Side-chain preferences of a minibinder against a Chloroflexota capsid protein

The target is a capsid protein from Chloroflexota, possibly a single domain of it.

Target sequence: MARRRYRPRVRPRPYRTLIRVVNSSTDTDQQTILTPRPGHRIRFIRTKLLQDAAEGRLFWELYFGNAPNIISGPSKGIDILAVPDSGTTATRVFLKGQGPRGKPNEVISGRWRGFAPLTPHKIIIEYREES

Starting binder sequence: QDEDGDNYSITLRELSDLLARLARGELSARERRNLRRFAEAIADVYRARGDISPALERFLATYQRIAAQ

Predicted complex (target, then binder):
């Protein structure tokens, strides 16, 4: 007997929210922060920079790809997060899957610099992998 | 106007827009304070470490020129 009120199967949620936490204490040159699964692209949901009660100010530059100084190109720059005072956080939330999204297979790179050479902190990226 | 006061995350486009509004005297007191804190953090790190991107160098030069007025 045919269904009276056929409804397509509920689509599974296309993507889970994933979290990447980077703990750091000495500043670094550019590093790869995230590598998507093959064929997937990274979409940002939230970024948060948290400094422990150590001294100094710091900032993170986040961008798609791994070319040096990519942040100066507006199409690849994702975010600059700065903590101007000890114990302060910086956060950005993107609405309803409207955050920046990379190309398939495109990594996320970042670098940070602190006022002091030792600045314990973490950056937390909430993201999803979209096909 | 209703950002939660954690305006330490910003794109290059948003920075450019804020600088233009600062030059025109169009920022609220909160917006001016947040931009100053952001610029001061970047400037302090640049002075101490000598290594920021060209876009941030341009931002700092422009901000400092406008803020000195």
């Amino acid at each position: 007997m045919a269904r009276r009120r056929y409804r397509p199967r509920v689509r599974p949620r296309p993507y889970r929210t994933l979290i990447r936490v980077v703990n750091s204490s000495t500043d670094t040159d550019q590093q790869t922060i995230l590598t998507p699964r093959p064929g997937h692209r990274i979409r940002f949901i939230r970024t948060k920079l948290l400094q422990d009660a150590a001294e100094g100010r710091l900032f993170w530059e986040l961008y798609f790809g791994n070319a040096p100084n990519i942040i100066s190109g507006p199409s690849k720059g994702i975010d600059i997060l700065a903590v101007p005072d000890s114990g302060t956080t910086a956060t950005r939330v993107f609405l309803k899957g409207q955050g920046p999204r990379g190309k398939p297979n495109e990594v996320i790179s970042g670098r940070w610099r602190g006022f002091a050479p030792l600045t314990p902190h973490k950056i937390i990226i909430e993201y999803r992998e979209e096909s | 106007q209703d950002e939660d006061g954690d305006n330490y995350s910003i794109t290059l486009r948003e920075l450019s827009d804020l600088l233009a509004r600062l030059a025109r005297g169009e920022l609220s007191a909160r917006e001016r304070r947040n931009l100053r804190r952001f610029a001061e953090a970047i400037a302090d790190v640049y002075r101490a470490r000598g290594d920021i991107s060209p876009a941030l160098e341009r931002f700092l030069a422009t901000y400092q020129r406008i803020a000195a007025q």

All structures and effects described here are computational predictions, and none has been confirmed by experiment.

The first mutant changes binder Thr11 to Trp, at a strand position that only grazes target Ile78, Asp79 and Arg92. The mutation is predicted to be deleterious, so the starting design remains the parent sequence, which is replaced only when a mutant ranks higher. The complex can no longer be modelled reliably, perhaps because an indole is too bulky to lie beside the target strand.

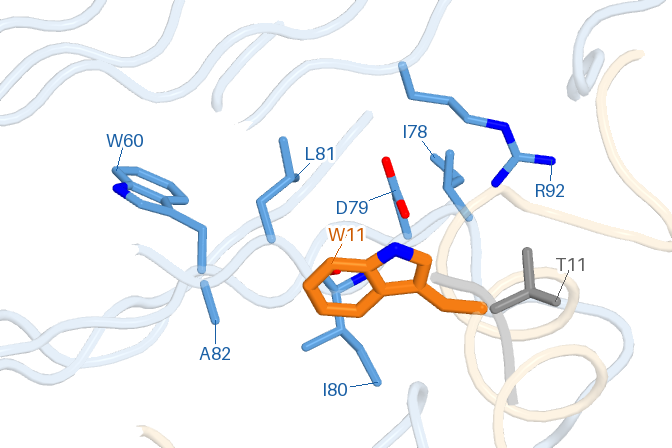
Thr11 to Trp, laid onto the parent's pose near target Ile78, Asp79 and Arg92, with the old side chain gray, the new one orange and target residues blue. These views use one predicted model apiece and draw its polar contacts as dashes; a bond that most other predictions lack is treated as absent in the text.

Binder Asp51, a loop residue that forms salt bridges with target Arg111 and Arg113, is changed to Pro. The predicted effect is neutral. Proline gives up both bridges but hydrogen bonds to Arg111 through its backbone, while binder Ile42 loses contact with target Phe59. The charge appears dispensable, possibly because a stiffer loop compensates.

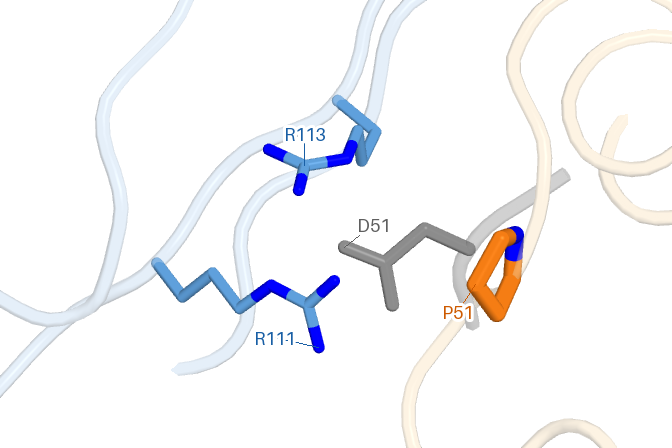
Asp51 to Pro, with target Arg111 and Arg113.

In the binder's second helix, Ala48 rests against target Phe115. Mutating Ala48 to Arg leaves the ranking about the same. Arginine touches the same ring and finds no new partner, so its length and charge seem to add little.

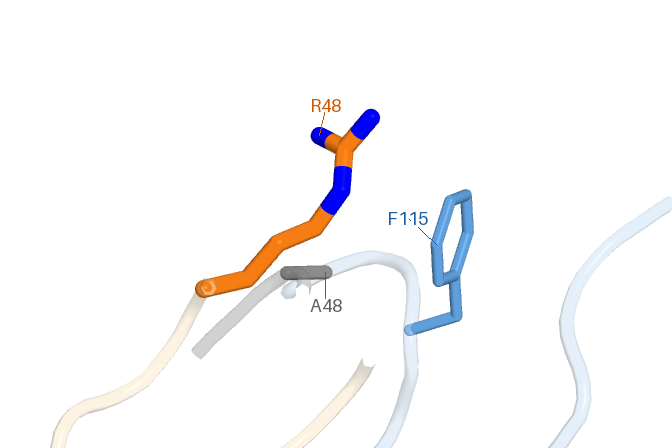
Ala48 to Arg, beside target Phe115.

The neighboring binder residue, Arg49, forms a salt bridge with target Asp27 and lies against target Pro117. With Arg49 changed to Tyr, the design ranks lower. No dependable binding arrangement emerges, but a likely cost is the positive charge that paired with Asp27.

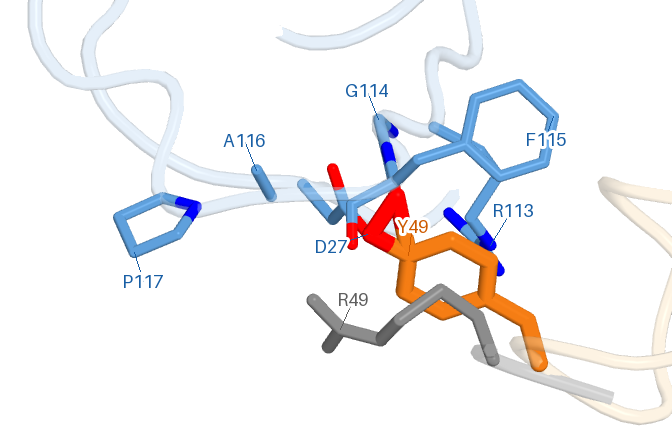
Arg49 to Tyr, near target Asp27 and Pro117.

Ile42 to Phe alters a residue of the binder's second helix that contacts target Phe59. This mutation is predicted to be neutral. The ring keeps that contact and also reaches target Ile80, a reminder that added contact need not improve a design.

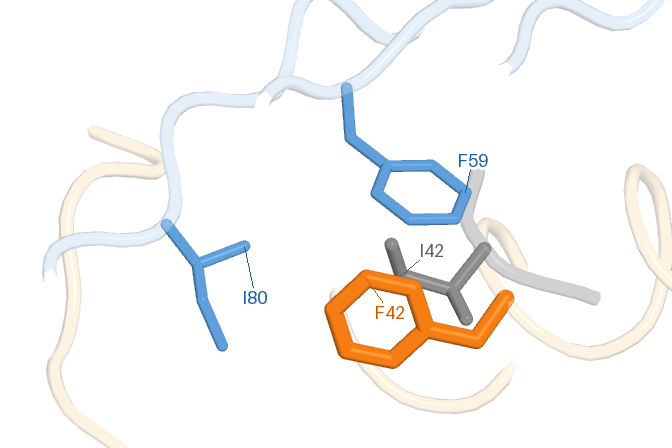
Ile42 to Phe, with target Phe59 and Ile80.

In the binder's third helix, Leu56 lies against target Phe59 and Glu61. Leu56 to Thr ranks about level with the parent sequence. Threonine trades the packing for a hydrogen bond to Glu61, and the two effects may roughly cancel.

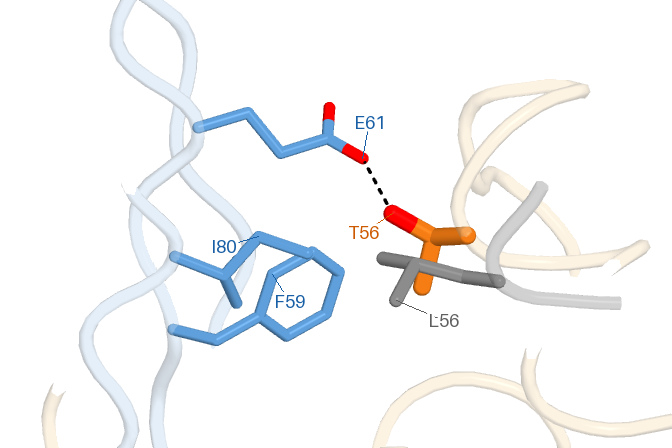
Leu56 to Thr, with target Phe59, Glu61 and Ile80.

Further along that helix, binder Arg58, which just brushes target Ser72, becomes Gln. The ranking is essentially unchanged. Glutamine has no lasting contact with the target, suggesting that this position is peripheral.

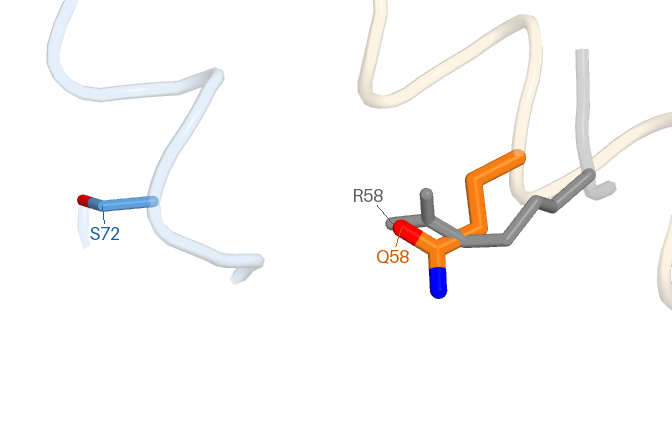
Arg58 to Gln, near target Ser72.

Asp6 to Glu lengthens an acidic side chain in a binder loop that makes only glancing contact with target Thr89. The prediction is neutral. Glutamate finds no consistent partner, so there was probably little here to lose.

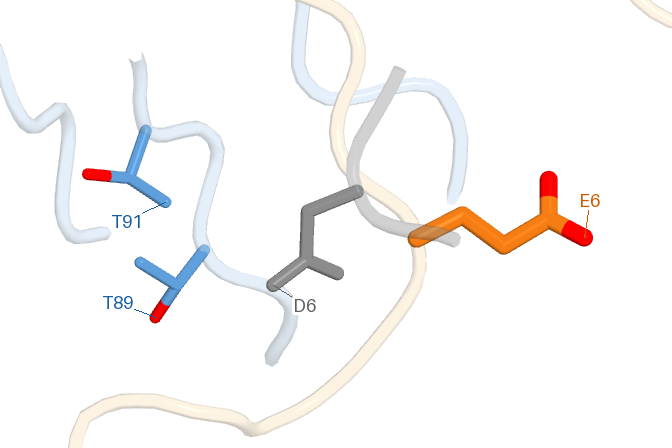
Asp6 to Glu, near target Thr89 and Thr91.

Binder Ile42, which leans on target Phe59, is next changed to Met. The mutant ranks alongside the parent sequence. Methionine merely skims target Ile80. Since Ile, Phe and Met fare alike, this position seems tolerant of different hydrophobic shapes.

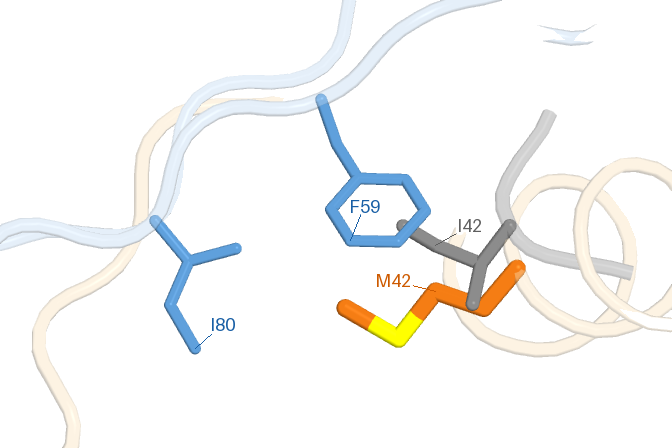
Ile42 to Met, with target Phe59 and Ile80.

On the binder's strand, Ser9 hydrogen bonds to target Asp79 and sits against target Leu81 and Arg92. Ser9 to Tyr is predicted to be deleterious, and the binder's placement becomes uncertain. Serine's short reach probably suits this spot, whereas tyrosine would carry its hydroxyl too far and could crowd the paired strands.

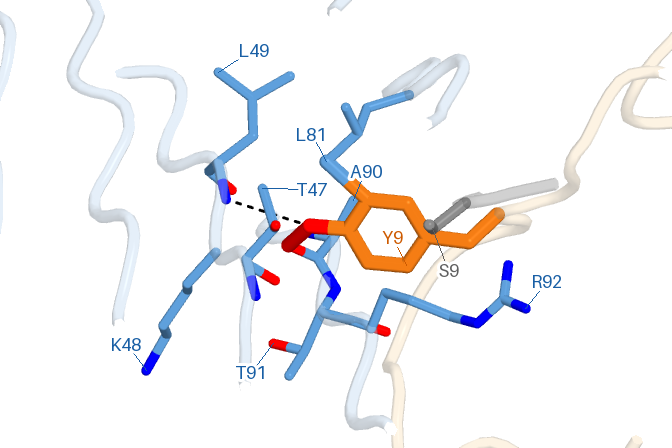
Ser9 to Tyr, among target residues including Thr47, Leu81 and Arg92.

Arg49 to Glu reverses the charge of the binder residue that pairs with target Asp27 and touches target Pro117. This mutant ranks lower and yields no trustworthy model of the complex. Repulsion between the new carboxylate and Asp27 is a plausible cause, on top of the lost salt bridge.

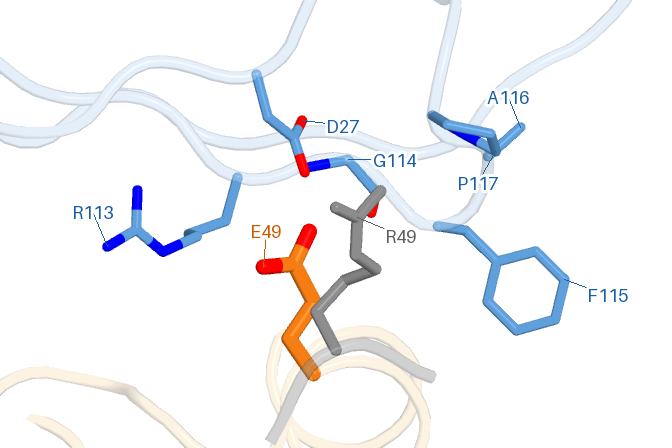
Arg49 to Glu, near target Asp27 and Pro117.

Val45, in the binder's second helix, nestles against target Phe59, Arg113 and Gly114. Changing Val45 to Arg has a deleterious predicted effect. The new contacts cannot be assigned with confidence, but a long cation is presumably a poor fit for a snug site bordered by a target arginine.

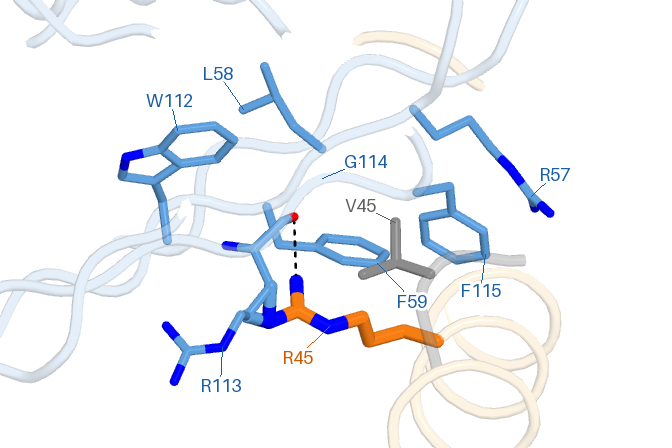
Val45 to Arg, among target residues including Phe59, Arg113 and Gly114.

One helical turn earlier, binder Ala41 touches target Pro84 and is mutated to Val. The mutant ranks far higher and becomes the parent sequence. Valine contacts target Ala82, Val83 and Pro84, and binder Leu12 gains a contact with target Gly77. The two added methyl groups probably fill nonpolar space that alanine leaves empty.

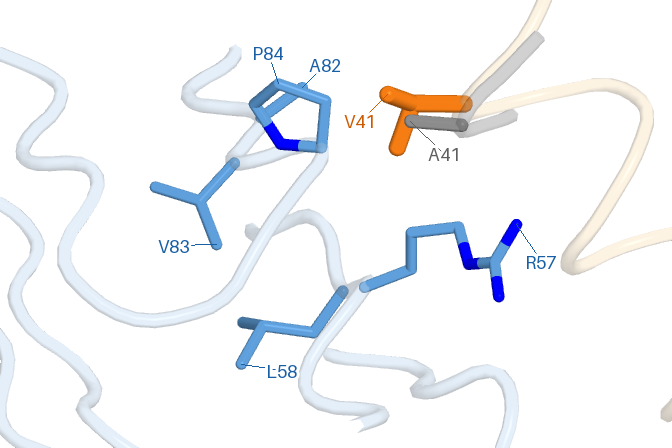
Ala41 to Val, with target Ala82, Val83 and Pro84.

With Val41 in place, binder Ala48, still resting on target Phe115, is changed to Phe. The mutation is predicted to be deleterious. The new ring meets Phe115, but binder Val45 loses the contact it has with that residue in the parent sequence. A rigid ring may disturb neighboring packing in a way that small alanine and flexible arginine avoid.

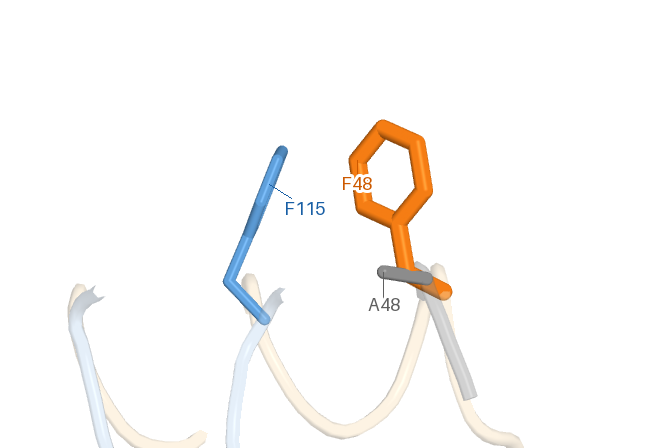
Ala48 to Phe, beside target Phe115.

Leu56 to Phe enlarges a binder side chain that now contacts target Phe59, Glu61 and Ile80. The result ranks below the parent sequence. Phenylalanine keeps those partners and adds target Ile70 and Ile71, but binder Ser53 loses its hydrogen bond to Glu61, and binder Ser9 and Thr11 part from target Arg92 and Ile78, respectively. The ring may make room for itself by shifting the binder, which the smaller threonine would not need to do.

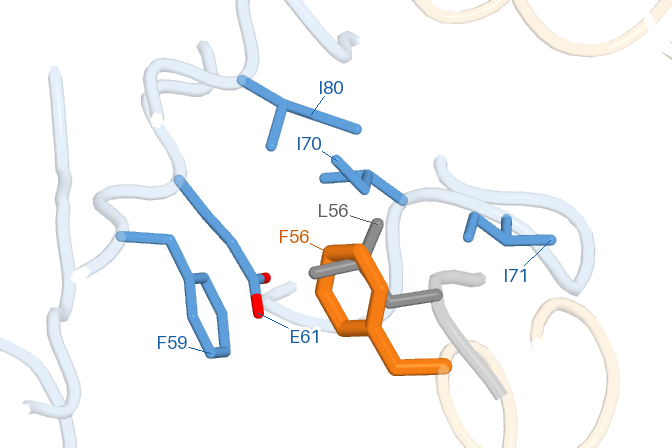
Leu56 to Phe, with target Phe59, Glu61, Ile70, Ile71 and Ile80.

In the current parent sequence, binder Arg49 hydrogen bonds to the backbone of target Gly114 as well as engaging target Asp27 and Pro117. Arg49 to His ranks lower. Histidine keeps the Gly114 bond and lies against target Arg113, but the salt bridge and the Pro117 contact are gone. Together with Tyr and Glu, this suggests that the site favors a long, positively charged side chain.

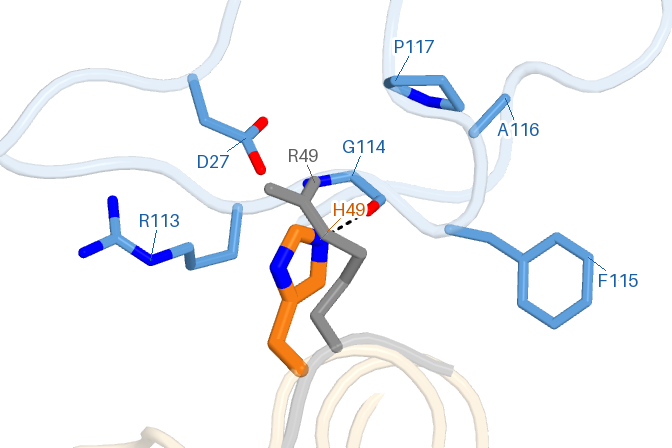
Arg49 to His, with target Asp27, Arg113, Gly114 and Pro117.

Ile10 to Tyr changes a binder strand residue whose backbone hydrogen bonds to target Asp79 and to the backbone of target Ile80. It is predicted to be strongly beneficial and joins Val41 in the parent sequence. Tyrosine makes the same backbone bonds, while binder Thr11 loses contact with target Ile78 and Phe94, and binder Leu12 with target Gly77. These contacts do not explain the gain.

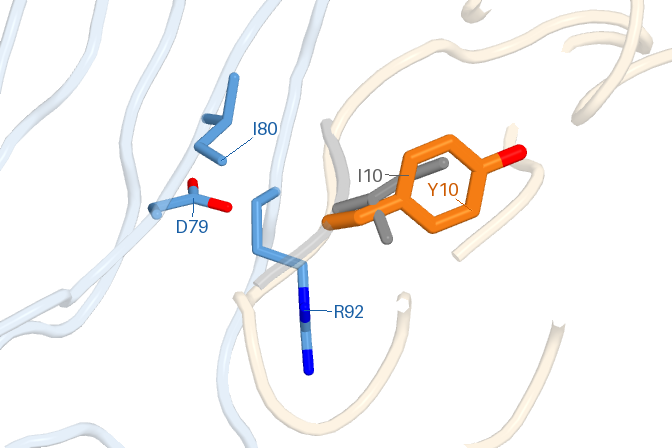
Ile10 to Tyr, with target Asp79, Ile80 and Arg92.

Leu15, in the binder's first helix, has only marginal contact with target Ile80. When Leu15 is changed to Tyr, the design ranks far lower. Tyrosine settles against Ile80 and binder Thr11 regains target Phe94, so the contacts offer no clear cause. One possibility is that the larger, more polar side chain upsets the binder's own helical packing.

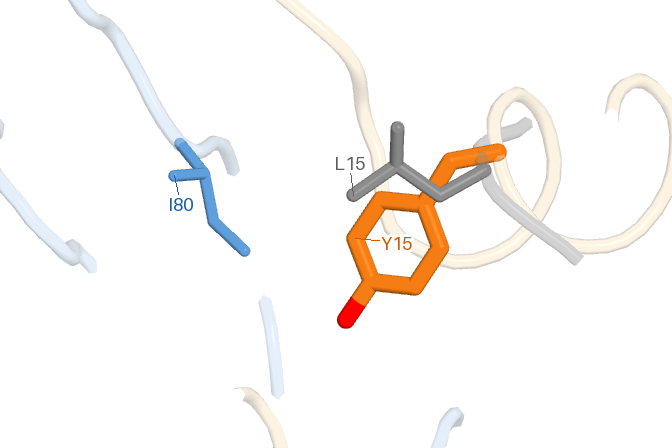
Leu15 to Tyr, beside target Ile80.

Binder Val41, seated against target Ala82 and Pro84, is mutated to Trp. The predicted effect is strongly deleterious. Tryptophan retains both contacts and reaches target Arg57, but binder Asp44 and Val45 both lose contact with target Phe115. The series suggests an optimum in size, with alanine underfilling the site and tryptophan levering the helix away.

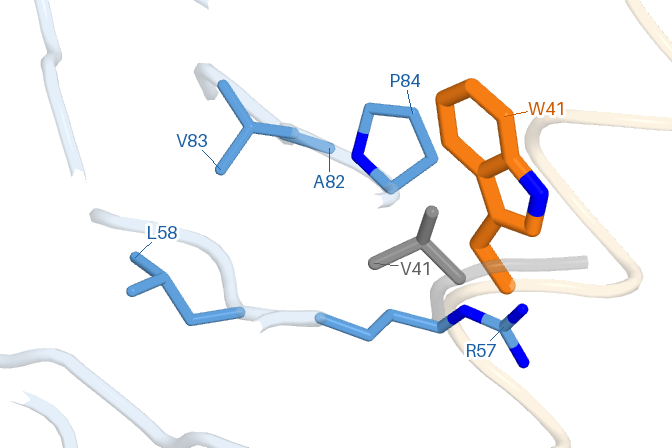
Val41 to Trp, with target Arg57, Ala82 and Pro84.

The best design overall carries Ala41 to Val and Ile10 to Tyr. It ranks far higher than the starting design, and its interface is predicted with confidence.

Final binder sequence: QDEDGDNYSYTLRELSDLLARLARGELSARERRNLRRFAEVIADVYRARGDISPALERFLATYQRIAAQ

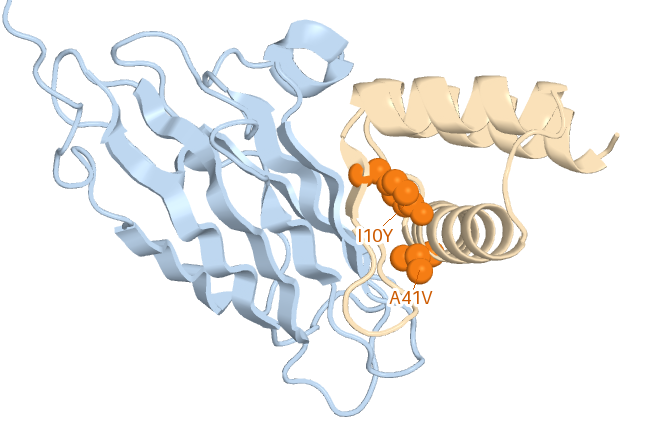
The final complex, with the target pale blue, the binder pale orange, and binder Tyr10 and Val41 as orange spheres.

Against this target, the predictions favor a binder whose residues 8 and 10 pair, backbone to backbone, with target Ala82 and Ile80. Between them, a small Ser9 hydrogen bonds to target Asp79, and position 10 prefers Tyr to Ile for reasons that remain unclear. Binder Leu12, Phe38, Val41, Ile42, Val45, Ile52 and Leu56 cover a nonpolar target surface that includes Phe59, Ile80, Ala82, Pro84 and Phe115. Compact hydrophobic side chains suit binder positions 41 and 45, while position 42 accepts several shapes.

Among the polar contacts, binder Arg49 opposite target Asp27 has the best support, since every replacement tried ranks lower. Binder Glu14 and Asp44 pair with target Arg92 and Arg57, respectively, though neither is tested here. Binder positions 6, 51 and 58 each tolerate the one substitution tried.

The predictions disfavor removing the binder's positive charge at position 49, introducing one at 45, or placing bulky aromatic residues at 9, 11, 15, 41, 48 or 56. A larger side chain can touch more of this target and still rank lower, particularly when other binder residues lose their contacts.